# Fitting a minibinder to a bacterial cupin domain

How can a small protein grip a surface that is partly oily and partly charged? The target, a putative cupin domain protein from bacteria, offers tyrosine-bearing strands bordered by loops with prolines and acidic side chains. A binder has to shield the nonpolar surfaces from water without leaving the polar groups short of partners.

All structures and binding effects here are computed, and nothing has been measured in a laboratory.

Target sequence: MISVKDAKGTPYDAAKHFGVYGLQKITEADSKRITVCYSYFQPDGGAEMSPSPKERVYYVTKGSITVNGKDGESHLLNEGDMIYIAPGEERDMTINNGKPAEVLVFIVTP

Starting minibinder, 74 residues: QPNLTRKQRLKKKLYPIAEEYLSRYGIPLERLGIDPNDVDISDKIIKHLVKFLLQSPYPDIVAKAKEFAKEYNQ

Co-folded model of the target and the binder:
Amino acid sequence: MISVKDAKGTPYDAAKHFGVYGLQKITEADSKRITVCYSYFQPDGGAEMSPSPKERVYYVTKGSITVNGKDGESHLLNEGDMIYIAPGEERDMTINNGKPAEVLVFIVTP
Amino acid sequence: QPNLTRKQRLKKKLYPIAEEYLSRYGIPLERLGIDPNDVDISDKIIKHLVKFLLQSPYPDIVAKAKEFAKEYNQ
């Protein structure tokens, strides 16, 4: 079993993301099935509308974000809220209220 | 004359820029997993932090980050 202290992790860049400082906390060296990233988003940060081949879960730990799908689907997520994104589902992400947000990201490899 | 390594000099220039930016949101460097008391800074952290600062919404922070990046790449 592995524990990772708060604010510890390895710098991590996600494709199509911007205005973010990401820390990978559980890596491919730890698990072949799950990676876990902690992402600090500045107010102008986010993610471009794009799909991922892997399942993702976002959990908002601080602030507020909006996740939009390709067909006008929109999900407001506040602290404590969570969203599941299936493989191939397109989404973007924007940061709300002109304030930073922090998001815990779980990425599942089949 | 301080006998600092190149990495120590780079840290002394970069961290104040990041601290100035984050202070506008009341957030310390430690929130980003950065220990300001570490003697050195890795290239991976430098590159990651510079990329982050260059995308700041504040033109003055972006300008300072650009100036730092020019020195880092020399």

Mutations always refer to the binder, and target residues are marked as such. Each mutant is made from and compared with the reference, the best design so far.

## K44W

What happens when a lysine in helix 2 becomes a bulky tryptophan?

Result: Predicted binding is weaker, so the starting design remains the reference. The lysine rests against target P11, and the tryptophan reaches target Y12 as well. The added contact does not explain the loss, but it shows that touching more of the target need not help.

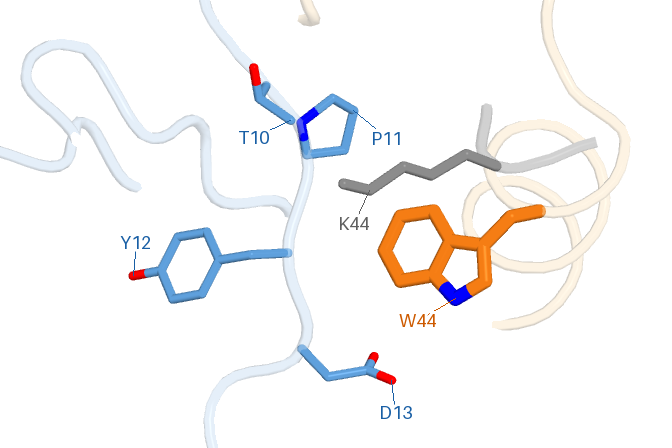
K44W beside target P11 and Y12, with the old side chain gray, the new one orange and target residues blue. These views use one predicted model apiece and draw its polar contacts as dashes; a bond that most other predictions lack is treated as absent in the text.

## H48L/P57K

How does the binder fare with leucine in helix 2 and lysine in the following loop?

Result: The pair is predicted to improve binding and becomes the reference. L48 gives up the histidine's contact with target Y21 and its hydrogen bond to the target G22 backbone, lying instead along target P11, Y12 and D13. K57 touches target D44, as the proline did. Backbone hydrogen bonding to target Q42 shifts from binder Q55 to F52 and S56.

Leucine may suit the target's proline and tyrosine rings, and lysine its acidic loop, but their contributions cannot be separated.

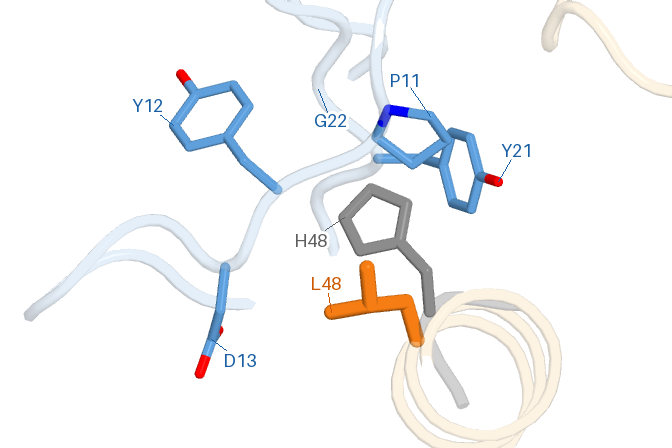
H48L with target P11, Y12, D13, Y21 and G22.

## R31N/F52M

What if a loop arginine becomes asparagine and a helix 2 phenylalanine becomes methionine?

Result: The predicted loss is large, and the reference stands. R31 forms salt bridges with target D6 and E102 and a hydrogen bond to target Y38, all of which the short, neutral asparagine loses. F52 spreads over target G19, V20, Y21, Y40 and Q42, while methionine's side chain keeps only target Y21. Either change could be costly.

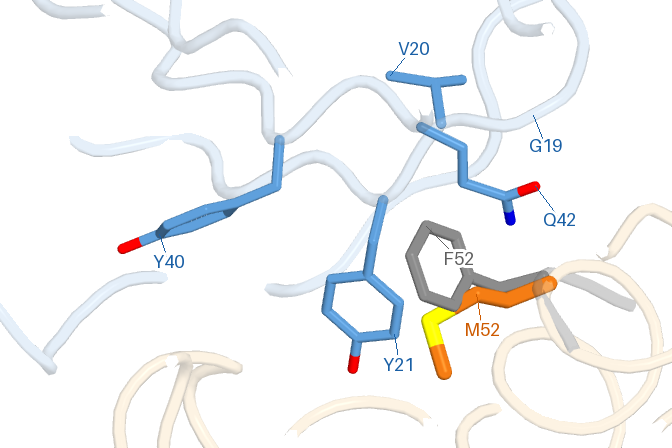
F52M with target G19, V20, Y21, Y40 and Q42.

## L48A/K57P

What follows from trimming position 48 to alanine and restoring proline at 57?

Result: Computed binding goes down, and neither mutation is kept. Alanine touches target P11 and Y21 but leaves target Y12 and D13, while proline only grazes target D44. Thinner packing and the loss of a positive charge beside an acid are both plausible causes.

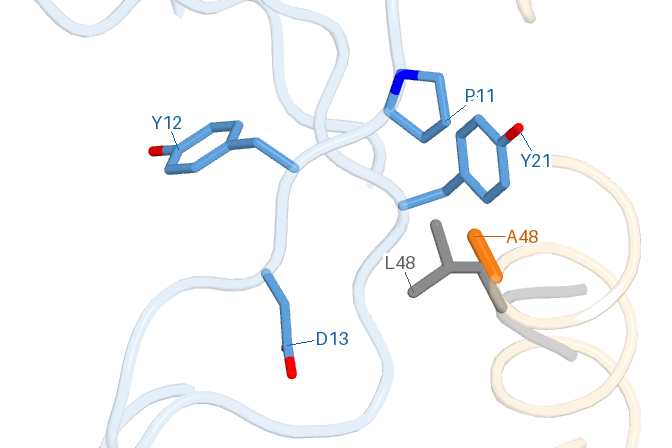
L48A with target P11, Y12, D13 and Y21.

## R31Y/L48P

How do tyrosine in the loop and proline in helix 2 affect binding?

Result: They are computed to be strongly unfavorable and are dropped. Y31 lies against target Y40 and hydrogen-bonds to target E102, but cannot form arginine's salt bridges. P48 retains only target P11. Because proline lacks a backbone NH, it may also disturb the helix.

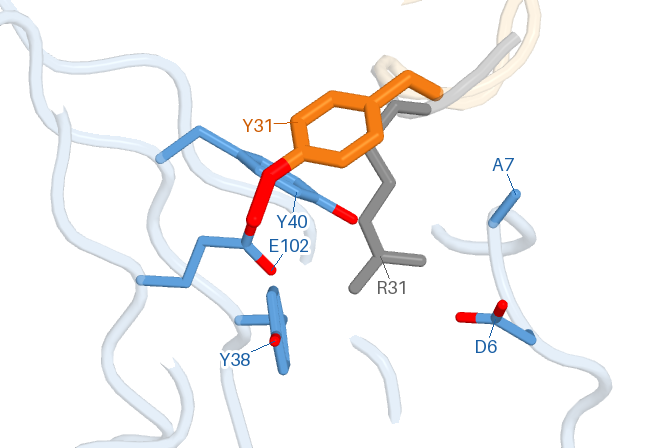
R31Y with target D6, Y38, Y40 and E102.

## L32F/L48F

Suppose the leucines at loop position 32 and helix position 48 both become phenylalanine: what then?

Result: This mutant is predicted to impair binding, leaving the reference unchanged. F32 still meets target Y21 and Y40, and F48 adds target Y21 to the leucine's partners. Elsewhere, binder Y21 loses its hydrogen bond to target Q42, and binder L22 leaves target Y40. The larger rings may displace their neighbors, though this mutant cannot assign the blame to either.

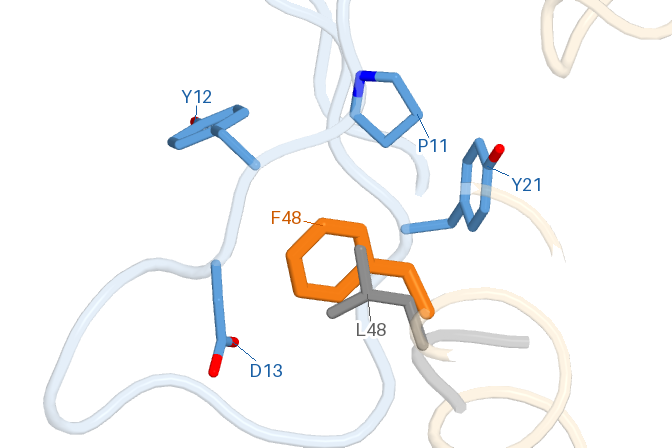
L48F with target P11, Y12, D13 and Y21.

## K12R

Does exchanging lysine for arginine in helix 1 matter?

Result: Predicted binding is about the same, and K12 stays. Neither side chain has a lasting contact with the target, and the positive charge is preserved.

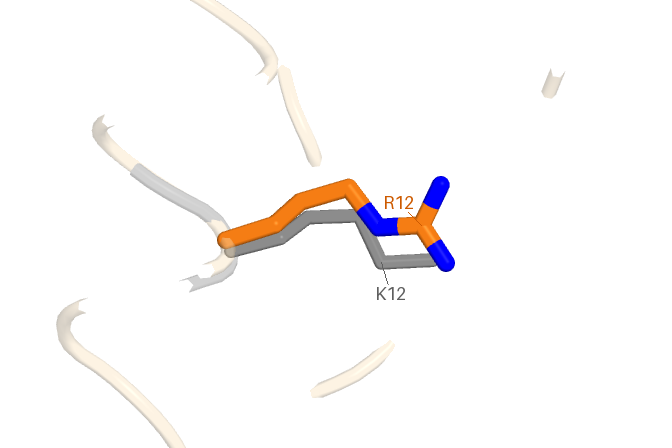
K12R, with no target residue near enough to draw.

## Y21N/L32I

What do asparagine in helix 1 and isoleucine in the loop do together?

Result: Computed binding hardly moves, so the reference is retained. N21 keeps the hydrogen bond to target Q42 without the tyrosine's packing, and binder Y25 now leans on that glutamine, perhaps compensating. I32 covers target Y21 and Y40 as leucine does. Binder L22, I27 and F52 all lose target Y40, at no evident net cost.

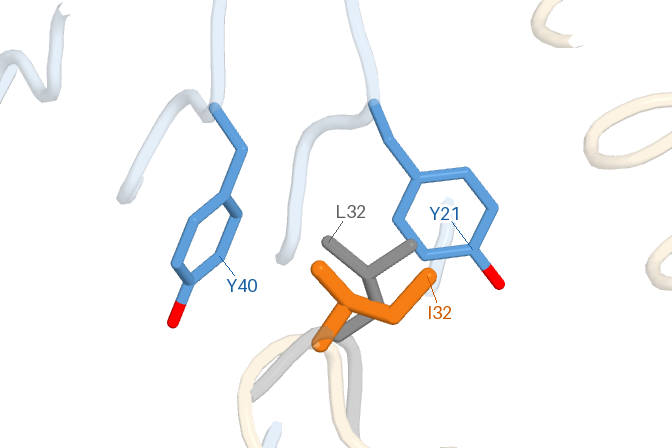
L32I with target Y21 and Y40.

## N3R

What is the effect of adding a positive charge near the binder's N terminus?

Result: The mutation is computed to be roughly neutral and is not adopted. Neither residue at this loop position engages the target steadily, so the new charge probably lies too far from its acidic groups to matter.

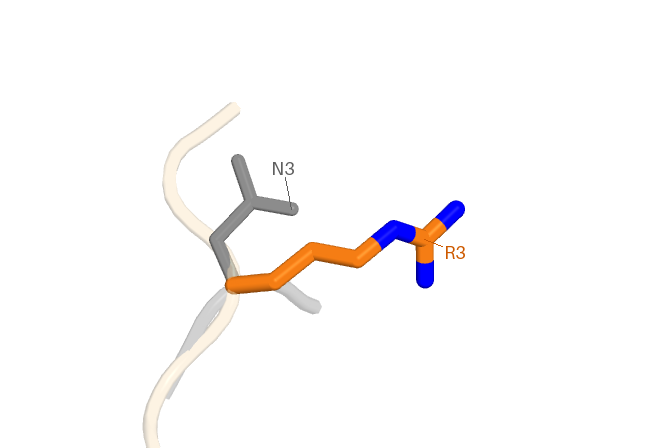
N3R, with no target residue near enough to draw.

## K11T/I45T

How does the design respond to a threonine in each of helices 1 and 2?

Result: There is a predicted gain, and this mutant becomes the reference. Position 11 has no stable target contact before or after. T45 sits against target P11 just as the larger, less polar isoleucine does. The contacts do not explain the gain or show which mutation supplies it.

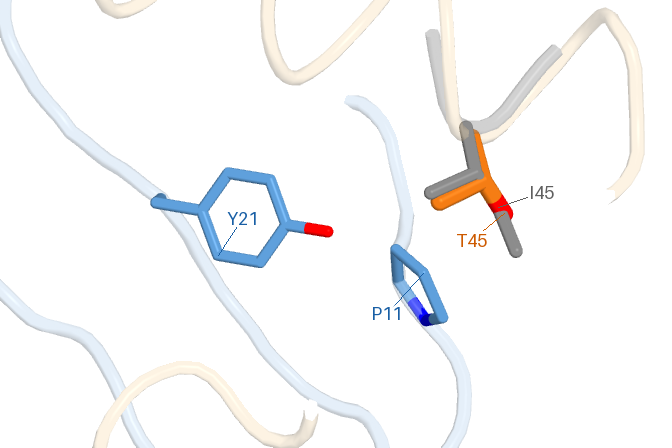
I45T with target P11 and Y21.

## R31S

What if the loop arginine alone is replaced, by serine?

Result: Predicted binding is weaker, so R31 stays. Serine makes no persistent target contact, and the salt bridges to target D6 and E102 vanish along with the hydrogen bond to target Y38. This mutant isolates position 31 and suggests that arginine's reach and charge suit these acids.

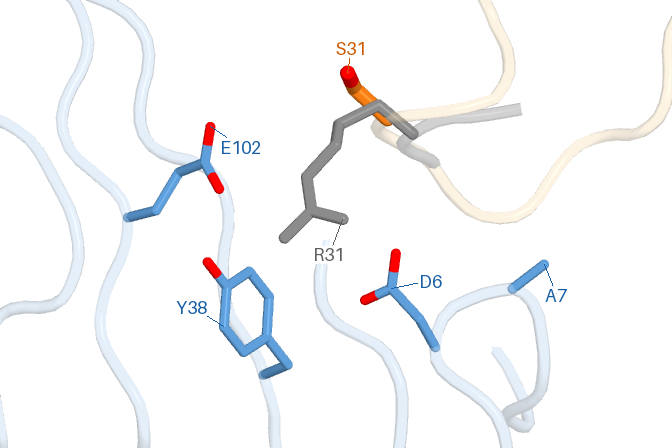
R31S with target D6, Y38 and E102.

## L22K

How does lysine compare with leucine at position 22 in helix 1?

Result: The swap is computed to be unfavorable and is discarded. Leucine rests on target Y40, whereas lysine finds no steady partner. Binder T45 and L49 also lose target P11 and Y21, respectively. A charge at this nonpolar spot may unsettle the wider interface.

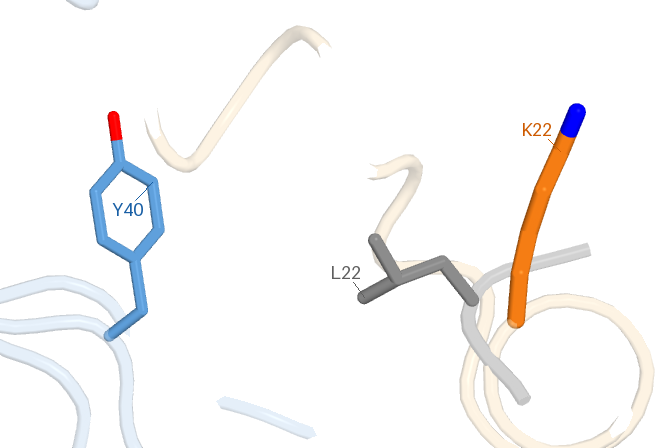
L22K beside target Y40.

## I27L/F52M

What comes of pairing leucine at loop position 27 with methionine at 52?

Result: Computed binding goes down sharply, and the reference holds. L27 loses the isoleucine's contact with target Y40. M52 merely brushes target V20, Y21 and Q42, and its backbone no longer hydrogen-bonds to that glutamine. Both mutants containing F52M fare very poorly, which points to the flat aromatic ring, although neither tests it alone.

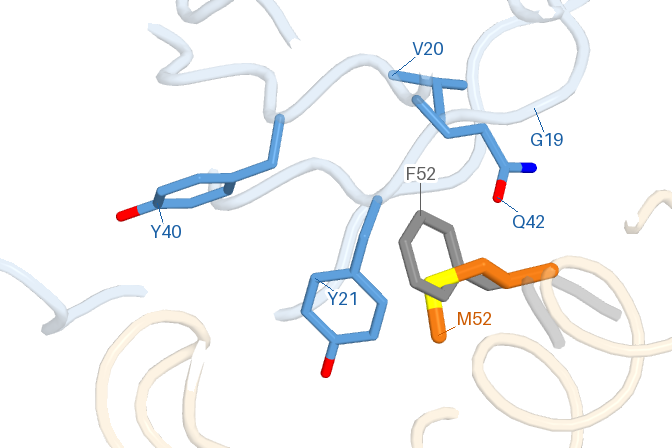
F52M with target G19, V20, Y21, Y40 and Q42.

## L32F

What does phenylalanine at loop position 32 do by itself?

Result: Predicted binding is stronger, making this the new reference. Like leucine, F32 contacts target Y21 and Y40, but its ring may fit these tyrosines better. Binder Y21 replaces binder L22 on target Y40 and loses its hydrogen bond to target Q42, while binder K44 gains one to the target P11 backbone.

The earlier loss with L32F/L48F may therefore reflect F48 or crowding between the rings, though that mutant also lacked K11T/I45T.

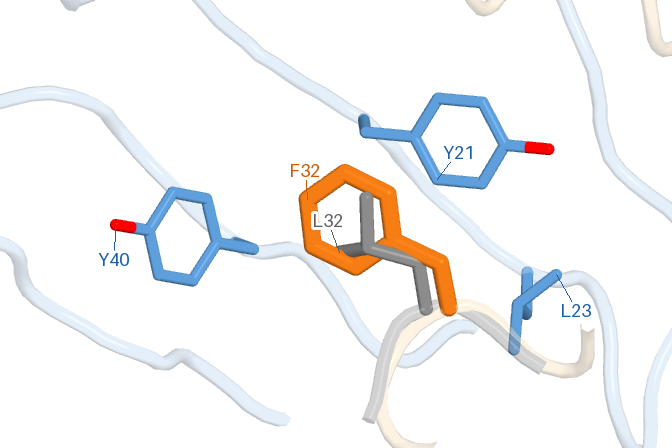
L32F with target Y21, L23 and Y40.

## L22Y/S56L

How do larger side chains fare at position 22 in helix 1 and loop position 56?

Result: They are predicted to impair binding greatly, and neither is carried forward. Position 22 now lacks a steady target contact with either side chain. L56 presses on target Q42 and hydrogen-bonds to it through the backbone, where serine only skims it. Meanwhile binder Y21 loses target Q42, binder Y25 loses target P43, and binder K44 loses its bond to target P11. Added bulk may be displacing useful contacts.

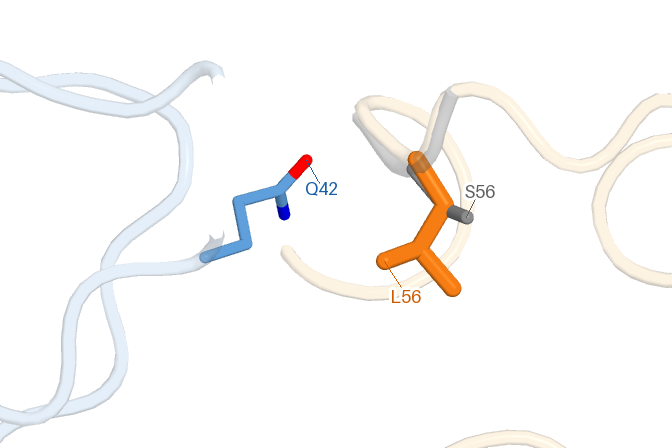
S56L beside target Q42.

## R31T/F32L

What happens in the loop when 31 becomes threonine and 32 returns to leucine?

Result: The outcome is a predicted loss, and the reference is unchanged. Threonine makes only glancing contacts in place of the salt bridges to target D6 and E102. Leucine still meets target Y21 and Y40. Given the results for R31S and L32F, both mutations probably contribute.

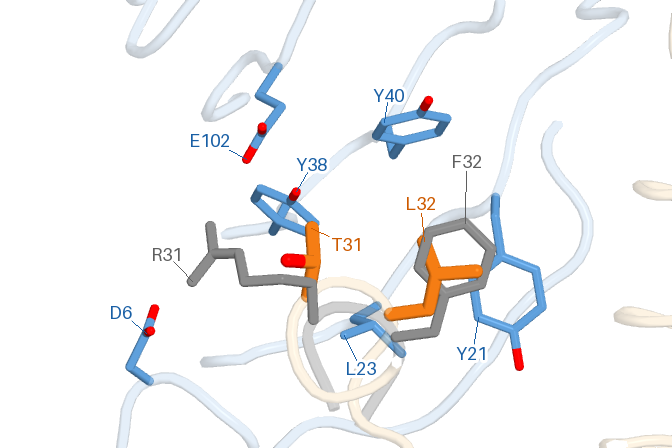
R31T/F32L with target D6, Y21, Y38, Y40 and E102.

## F52K/K57H

How does the binder respond to lysine at helix position 52 and histidine at loop position 57?

Result: Predicted binding is far weaker, and the pair is set aside. In the reference, F52 covers the patch around target V20, Y21 and Y40, and K57 meets target D44. The mutant cannot be placed reliably on the target, so its contacts are unknown. The cost of burying a charge where the ring sat is a likely cause, though K57H may contribute.

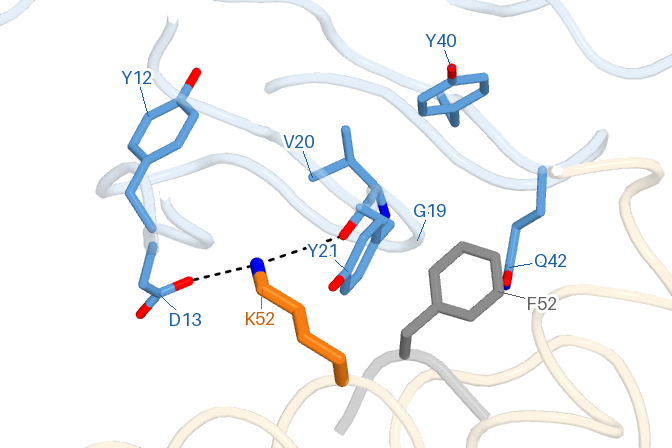
F52K with target G19, V20, Y21, Y40 and Q42.

## Y21S/L48V

What if side chains shrink at position 21 in helix 1 and position 48 in helix 2?

Result: Computed binding is essentially unchanged, and the reference stays. Serine gives up the tyrosine's contacts with target Y40 and Q42, but binder Y25 gains packing and a hydrogen bond on that glutamine. Valine keeps target P11 and trades target Y12 and D13 for target Y21. These exchanges may roughly cancel.

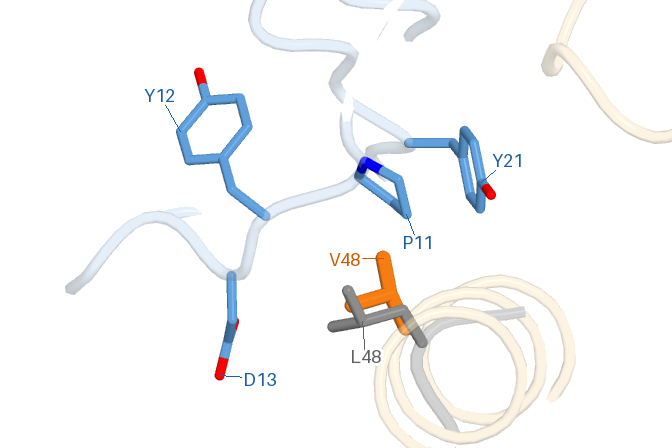
L48V with target P11, Y12, D13 and Y21.

## What this target wants from a binder

The best design carries K11T/L32F/I45T/H48L/P57K. Its predicted binding is far stronger than that of the starting design, and its interface is modelled with confidence.

Final sequence: QPNLTRKQRLTKKLYPIAEEYLSRYGIPLERFGIDPNDVDISDKTIKLLVKFLLQSKYPDIVAKAKEFAKEYNQ

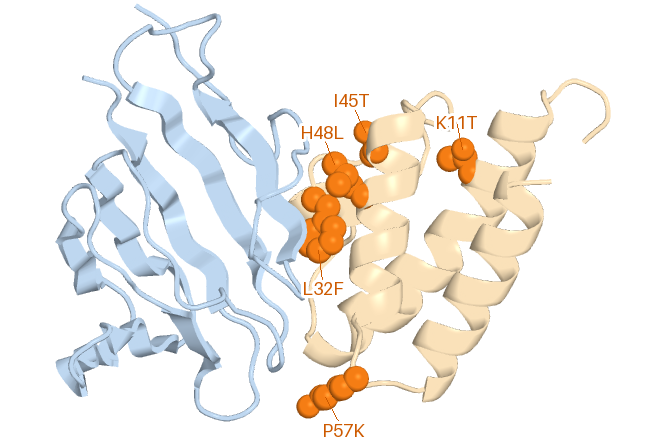
The final complex, with the target pale blue, the binder pale orange and side chains that differ from the start as orange spheres.

The predictions favor an aromatic center, with binder F32 and F52 on target Y21 and Y40, supported by nonpolar I27 and L49 of the binder. Along target P11, Y12 and D13 they favor a medium aliphatic side chain at position 48, with valine apparently tolerated in place of leucine.

Around this center, the predictions favor long, positive side chains facing acids. The clearest case is binder R31 with target D6 and E102. Binder K51 with target D13 and binder K57 with target D44 fit the pattern, though neither is tested alone. Binder position 21 seems more permissive, accepting small polar residues in paired mutants.

The changes to avoid, on these predictions, are removing the arginine at 31, replacing the ring at 52, and placing lysine at 22 or tryptophan at 44. Paired mutants also argue against proline, alanine or phenylalanine at 48, and against enlarging 22 and 56 together.